# Recognition of FlaF by a designed minibinder

The target was FlaF, a flagellar protein from a Rhodospirillaceae bacterium. Its binding site was largely helical, a hydrophobic surface bordered by acidic and basic side chains and by short loops.

Target sequence: MKPDTSAYARAHAATLKGHPLESEALIRAARMLEQARTRPGDTKAFAEALDFNFKLWTVFQADVSDPASPLPLKLREELMSLSLYMDRSIRSLLREFDDKILQGMIDVNRTLASETGRANHSIDRSAGSGLEL

Starting binder sequence, 64 residues: MTLKEIFPGYTDEEIEHLINLLDVLIELKEQMMNGKITPEIKREFKYYRGEFIKAIERFARPRR

Here is the predicted structure of the unmutated complex.
């Protein structure tokens, strides 16, 4: 079920550098999902995590579906697939809270953030994501 | 553990509304992945995205 993003992100880290998919937004999405996972009675944490993750991956989907995108076709296809995976995961969580689904979403976000942030992080953290979410 | 056990103040109708909006959004994304990226599909996606965001934000913040 969970896509393997680490090898793909490693192969394309330089290409993702400077893209709106900055690692800071992905790290934040993972952190919010982790809070929701460990606080199952916290309606606010759960809804906010789903909202932020939905917004983030919708922006990724829009960017990679743009014909003017500078990203390689293979990366665009994988990010689109991950966007659908995220939407389907949210759909399942709206029906039934599931720790395994939350963990899978956390893993995808953190793995992609780790690979994309490596090229940029050693220089300047304050350059940050351009993603408003 | 069911969603009603976690969020006792929400109705099945409210949850189903979110799911229905998300189903429309998933279908639109699938169409765009298949090469159907038209102004109409983009407009529908923006509309249903807005509705889903409004609905889930109300879900998170019952009083604002």
């Amino acid at each position: 079920m969970k896509p393997d993003t680490s090898a793909y992100a490693r192969a394309h880290a330089a290409t993702l550098k400077g893209h709106p998919l900055e690692s800071e937004a992905l790290i934040r999405a993972a952190r919010m999902l982790e809070q929701a996972r460990t606080r199952p009675g916290d309606t606010k944490a759960f809804a906010e995590a789903l909202d932020f993750n939905f917004k983030l991956w919708t922006v990724f989907q829009a960017d990679v579906s743009d014909p003017a995108s500078p990203l390689p076709l293979k990366l665009r296809e994988e990010l689109m697939s991950l966007s659908l995976y995220m939407d389907r995961s949210i759909r399942s969580l709206l029906r039934e809270f599931d720790d395994k689904i939350l963990q899978g979403m956390i893993d995808v976000n953190r793995t992609l953030a780790s690979e994309t942030g490596r090229a940029n992080h050693s220089i300047d953290r304050s350059a940050g994501s351009g993603l408003e979410l | 553990m069911t969603l009603k056990e976690i969020f006792p103040g929400y109705t099945d109708e409210e949850i189903e509304h979110l799911i229905n909006l998300l189903d429309v959004l998933i279908e639109l994304k699938e169409q765009m992945m298949n090469g159907k990226i038209t102004p109409e599909i983009k407009r529908e996606f923006k509309y249903y995205r807005g509705e889903f965001i409004k609905a889930i934000e109300r879900f998170a913040r019952p009083r604002r």

The binder's first helix lay along the target's Leu84, Asp87, Arg91 and Leu94, its second crossed Asp51, Phe54 and Lys55, and its N-terminal loop reached Phe46 and Phe97. Each mutant was built on the best design so far, called the template, and compared with it. All structures and binding outcomes here were computed, with no affinity measurements behind them.

## I53R

The model suggested that I53R left recognition of the target about the same. The binder's Ile53 had rested against the target's Phe54 and Lys55. Arginine gave up that packing and brought a positive charge near Lys55, while the salt bridge from the binder's Glu57 to that lysine disappeared. The contacts did not explain why these losses were tolerated. The template was retained.

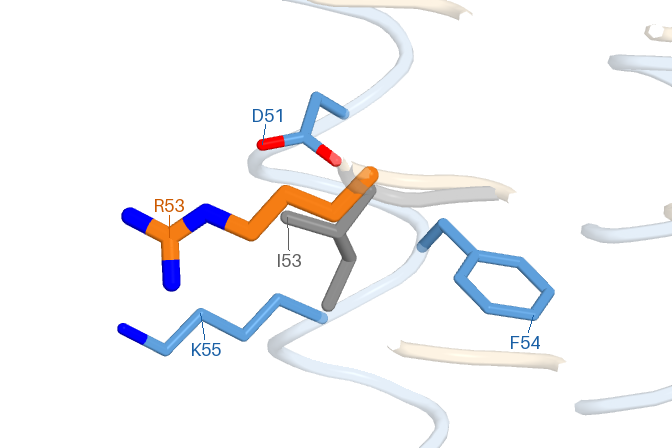
I53R beside the target's Asp51, Phe54 and Lys55, with the old side chain gray, the new one orange and target residues blue. These views use one predicted model apiece and draw its polar contacts as dashes; the discussion ignores those that don't recur across predictions.

## I26G and I53Y

Predicted binding under I26G and I53Y was severely impaired, and the mutant was discarded. It could not be placed reliably on the target. Glycine removed the first-helix side chain that had met the target's Asp87 and Arg88, and may have weakened the helix itself. Tyrosine's bulk near Phe54 and Lys55 could also have contributed.

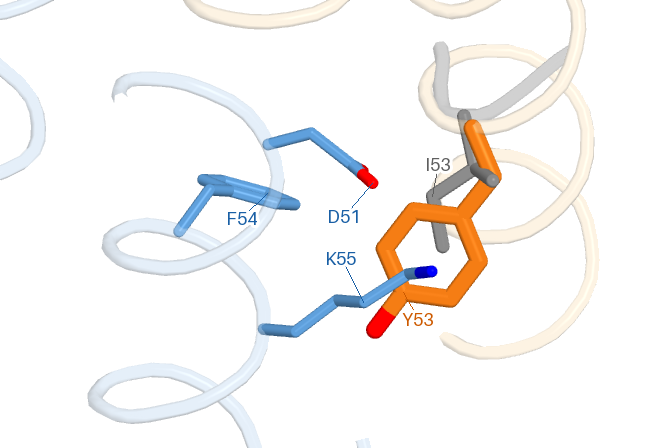
I53Y with the target's Asp51, Phe54 and Lys55.

## F7V and K29R

Computed affinity following F7V and K29R turned out lower, so neither was kept. The binder's Phe7 had covered the target's Thr43 and Phe46, while its Lys29 had formed a hydrogen bond to Ser83 and a salt bridge to Asp87. The mutant's binding mode was uncertain. Valine may have been too small, or arginine, despite conserving the charge, may have had the wrong shape.

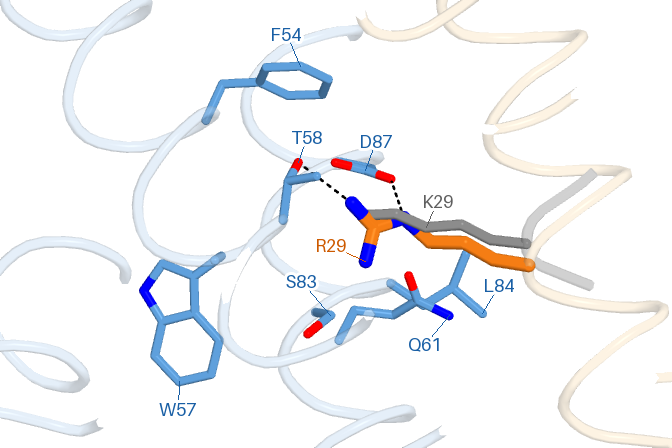
K29R among the target's Phe54, Trp57, Thr58, Gln61, Ser83, Leu84 and Asp87.

## I26L and K29T

Once I26L and K29T were in the sequence, predicted affinity was lower, and the template stood. The binder's Leu26 preserved the contacts with the target's Asp87 and Arg88 and added Leu84. Its Thr29, short and uncharged, touched only Leu84 and lost the polar bonds to Ser83 and Asp87. That loss was the likelier cause, although the substitutions were not separated.

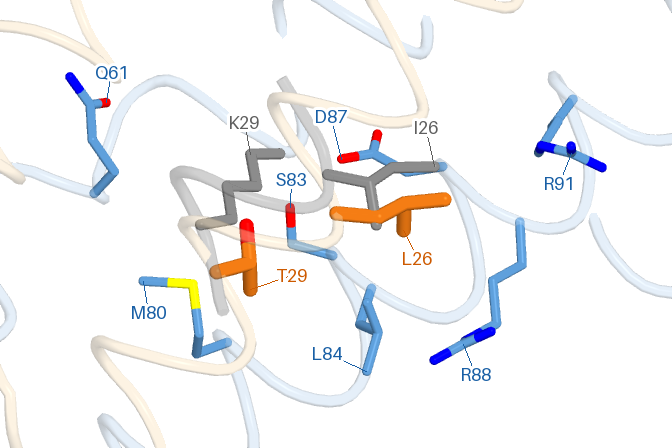
I26L and K29T near the target's Gln61, Met80, Ser83, Leu84, Asp87, Arg88 and Arg91.

## I53R and I56L

Engineered into the template, I53R and I56L tightened modelled binding, and this mutant became the new template. On the second helix, Arg53 now lay against the target's Asp51, though still near the like charge of Lys55. Leu56 kept isoleucine's contact with Asp51 but not with Leu50. Farther away, the binder's Met1 gained a backbone hydrogen bond to the target's Glu96, and its Phe7 reached Gly41 and Asp42.

Since I53R alone had been neutral, the gain presumably required Leu56, by itself or together with the arginine. Leucine suits a helix better than isoleucine does and may have let the binder settle differently.

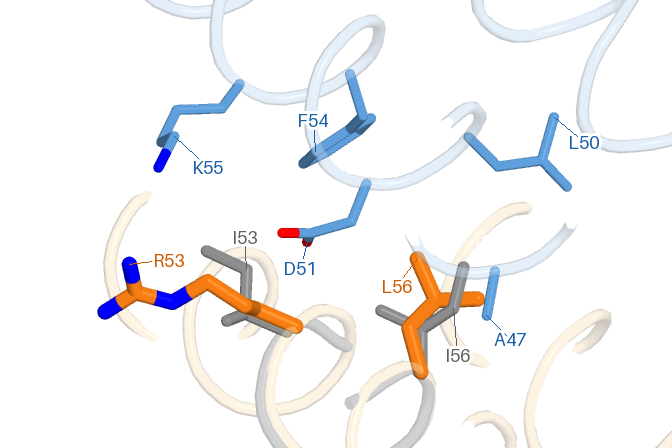
I53R and I56L facing the target's Ala47, Leu50, Asp51, Phe54 and Lys55.

## I15W and I19D

With the binder carrying I15W and I19D, its expected affinity fell sharply, and both were dropped. No dependable complex emerged. In the first helix, Ile19 had nestled against the target's Arg91, Leu94 and Arg95, whereas Ile15 only grazed Leu94. Aspartate might seem a good partner for arginines, but it probably put a charge where nonpolar packing was needed. The large tryptophan may have added strain.

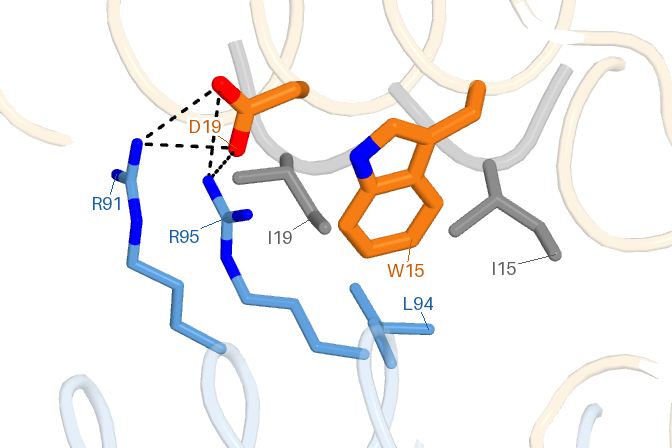
I15W and I19D beside the target's Arg91, Leu94 and Arg95.

## L22F and K29Y

The model suggested that L22F and K29Y greatly hindered recognition, leaving the template unchanged. The binder's Leu22 had sat centrally, among the target's Phe54, Asp87, Ile90 and Arg91, where a phenyl ring may not have fitted. Tyrosine at binder position 29 could not reproduce the salt bridge to Asp87. With the mutant's placement unresolved, both explanations remained tentative.

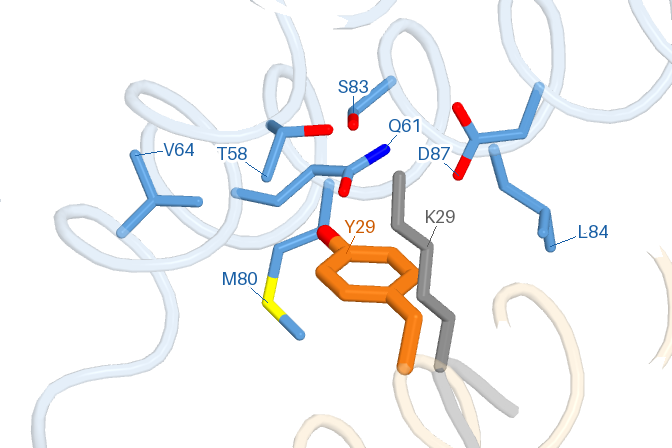
K29Y near the target's Thr58, Gln61, Val64, Met80, Ser83, Leu84 and Asp87.

## M32L and R49Y

Predicted binding under M32L and R49Y was improved, and both were carried forward. The binder's Met32 had only brushed the target's Gln61, and Leu32 made no persistent contact. Tyr49, like the arginine before it, lay against the target's Phe54, but it added a hydrogen bond to Asp51. A ring with a hydroxyl plausibly suited these aromatic and acidic neighbours, although an indirect benefit from Leu32 could not be excluded. The gain came despite the loss of the salt bridge from the binder's Glu30 to the target's Arg88.

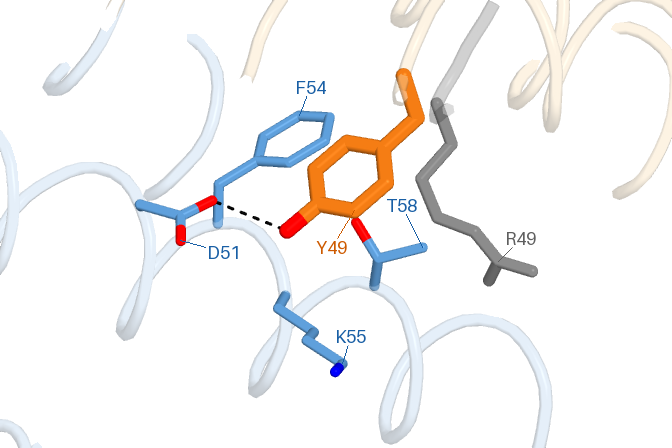
R49Y with the target's Asp51, Phe54, Lys55 and Thr58.

## M33H

Computed affinity following M33H was essentially unchanged. Histidine touched the target's Gln61 and Met80 just as methionine had, suggesting that this peripheral first-helix position could accept a more polar side chain. The template kept Met33.

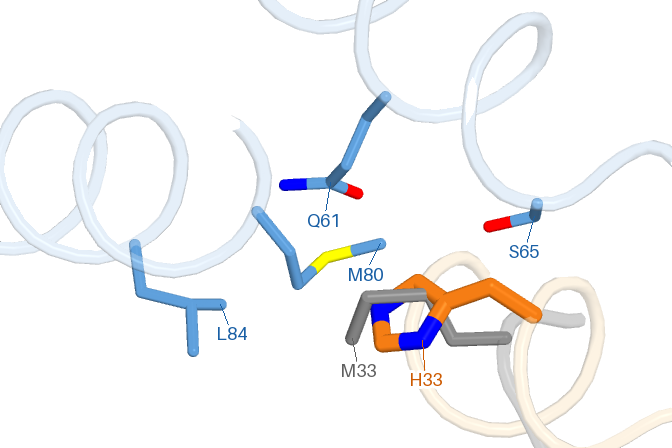
M33H near the target's Gln61, Ser65, Met80 and Leu84.

## D23K and K29M

Once D23K and K29M were in the sequence, predicted affinity was far lower, and the mutant was set aside. Its position on the target was poorly defined. In the template, Asp23 had paired with the target's Arg91, and Lys29 with Asp87. Reversing one charge and removing the other ruled out both salt bridges, a plausible reason for so large a decline.

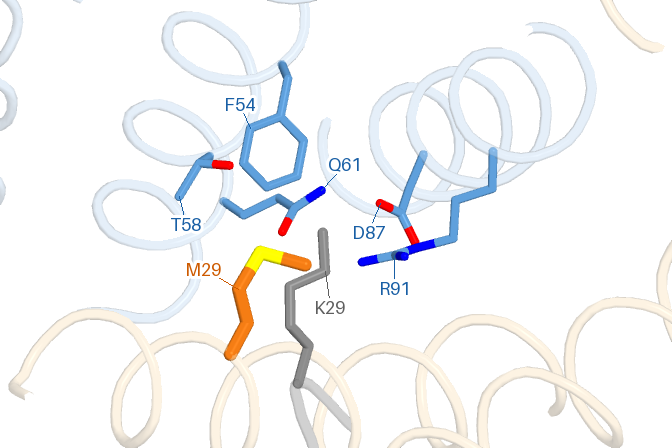
K29M with the target's Phe54, Thr58, Gln61, Asp87 and Arg91.

## M1Q and Y49L

Introduced into the template, M1Q and Y49L loosened modelled binding and were not adopted. The binder's Gln1 kept the hydrogen bonds to the target's Glu96 and Phe97, as befitted contacts made through the backbone. Its Leu49 still met Phe54 but could not hydrogen-bond to Asp51. This pointed to the loss of tyrosine as the cause, without proving it.

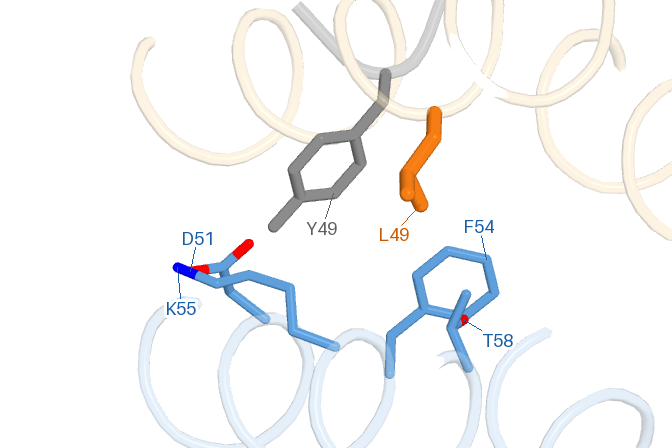
Y49L facing the target's Asp51, Phe54, Lys55 and Thr58.

## I15L

When the binder carried I15L, its expected affinity fell, so Ile15 stayed. Both isomers made only glancing contact with the target's Leu94, and the interface offered no explanation for the difference.

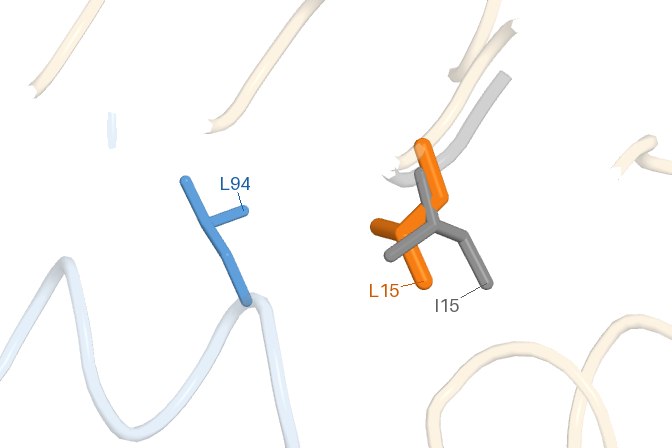
I15L beside the target's Leu94.

## M1K and F52E

The model suggested that M1K and F52E strongly hindered recognition, and the pair was rejected. The binder's Lys1 lost the backbone hydrogen bonds to the target's Glu96 and Phe97. On the second helix, Phe52 had contacted the target's Leu94, whereas Glu52 lay against Phe54. A carboxylate on this hydrophobic surface was probably costly, but its effect could not be separated from that of the loosened N-terminus.

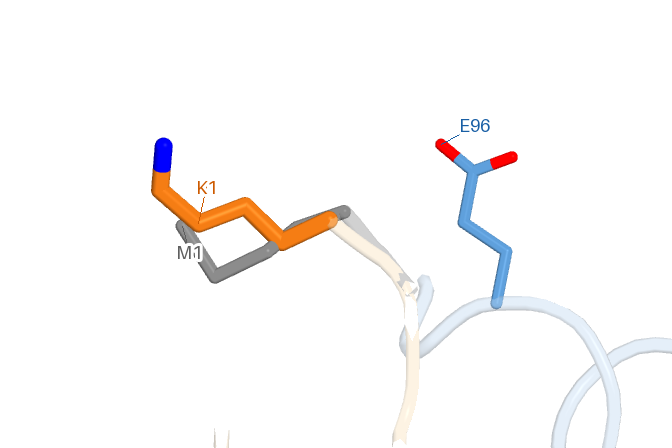
M1K near the target's Glu96.

## K29N

Predicted binding under K29N was impaired, and lysine was retained. Asparagine preserved the hydrogen bond to the target's Thr58 and the contact with Gln61, but lost the packing against Phe54 and Thr58 and the salt bridge to Asp87. As a lone substitution, it gave direct evidence that the binder's Lys29 mattered, probably through both reach and charge.

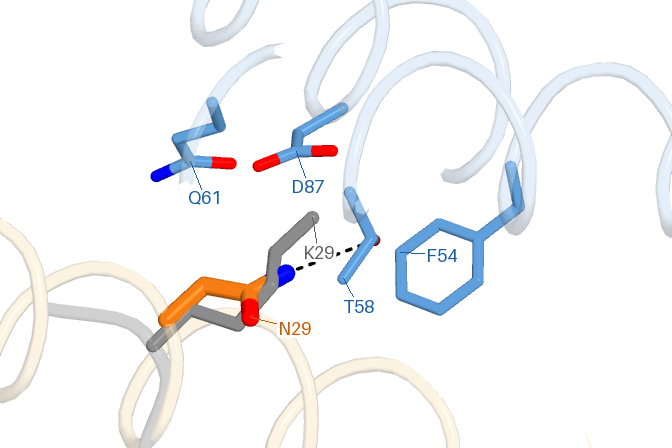
K29N among the target's Phe54, Thr58, Gln61 and Asp87.

## L25H

Computed affinity following L25H turned out higher, making this mutant the template. On the first helix, histidine maintained leucine's contact with the target's Phe54 and added a hydrogen bond to Asp87. The imidazole apparently suited a boundary between aromatic and acidic surfaces, being able to serve both. The binder's Lys29 meanwhile left Phe54 and Thr58 and regained its hydrogen bond to Ser83.

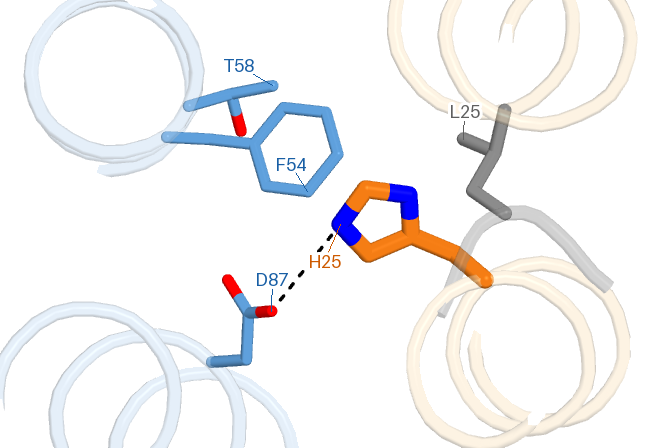
L25H with the target's Phe54, Thr58 and Asp87.

## T2W and L56G

Once T2W and L56G were in the sequence, predicted affinity was much lower, and neither was kept. Where the binder's Thr2 had skimmed the target's Arg95 and Glu96, tryptophan engaged both, along with Phe46, Leu94 and Phe97, and hydrogen-bonded to the backbone of Leu93. However, Gly56 lost leucine's hold on the target's Ala47, Leu50 and Asp51. The binder shifted, and its Met1 lost its backbone hydrogen bonds. Either substitution might have displaced it, and the tryptophan's extensive contacts did not make up the cost.

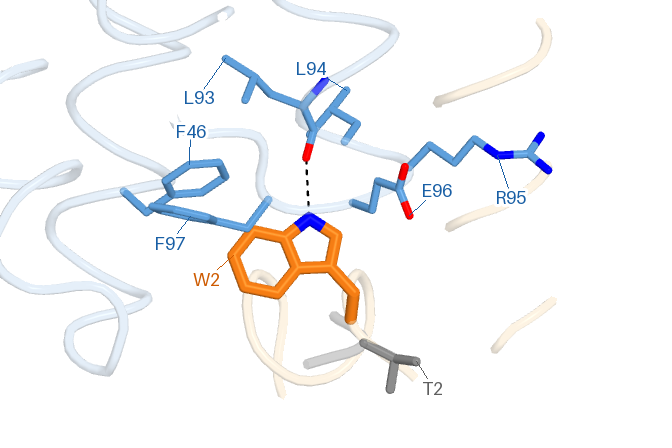
T2W with the target's Phe46, Leu93, Leu94, Arg95, Glu96 and Phe97, the old binder being laid onto the new pose.

## I15M

Built into the template, I15M loosened modelled binding and was not retained. Methionine, like isoleucine, scarcely reached the target's Leu94. The binder's N-terminal loop rearranged, however, with Met1 losing its hydrogen bond to the target's Glu96 and Phe7 leaving Gly41 and Asp42. Given the similar outcome with leucine, the branched shape of Ile15 may have supported the binder's own fold.

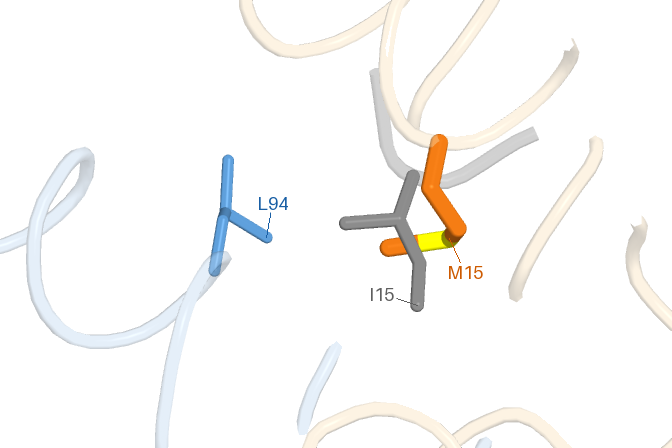
I15M beside the target's Leu94.

## The resulting complex

The best design combined L25H, M32L, R49Y, I53R and I56L. It was predicted to bind far better than the starting binder, with a confidently modelled interface.

Final binder sequence: MTLKEIFPGYTDEEIEHLINLLDVHIELKEQLMNGKITPEIKREFKYYYGEFRKALERFARPRR

In this model, the binder's Arg53 formed a salt bridge with the target's Asp51. Its Tyr49 lay against Phe54, Lys55 and Thr58 without the earlier hydrogen bond, so that bond was not a fixed feature of the interface.

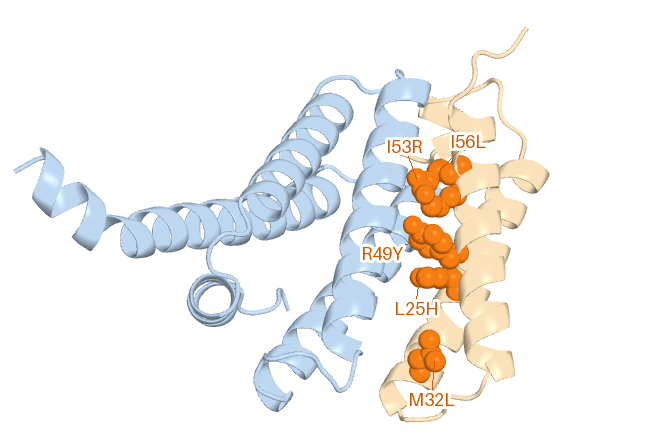
The whole final complex, with the target pale blue, the binder pale orange and side chains that differ from the start as orange spheres.

## What FlaF asked of a binder

The predictions favored a hydrophobic centre, with the binder's Ile19, Leu22 and Phe52 covering the target's Phe54, Ile90 and Leu94, and its Leu56 against Ala47 and Leu50. Around the target's Phe54 they favored rings with polar groups, namely His25 and, less certainly, Tyr49. At the rim they favored complementary charge, chiefly the binder's Lys29 opposite Asp87 and probably its Asp23 opposite Arg91. The N-terminal loop contributed Phe7 against the target's Phe46 and backbone hydrogen bonds to Glu96 and Phe97. Ile15 was preferred despite its marginal contact, whereas binder positions 33 and 53 tolerated change.

The models argued most directly against replacing the binder's Lys29 or Ile15. Paired substitutions also cautioned against acidic residues at binder positions 19 and 52, extra bulk at 22, and glycine at the helical contact positions 26 and 56.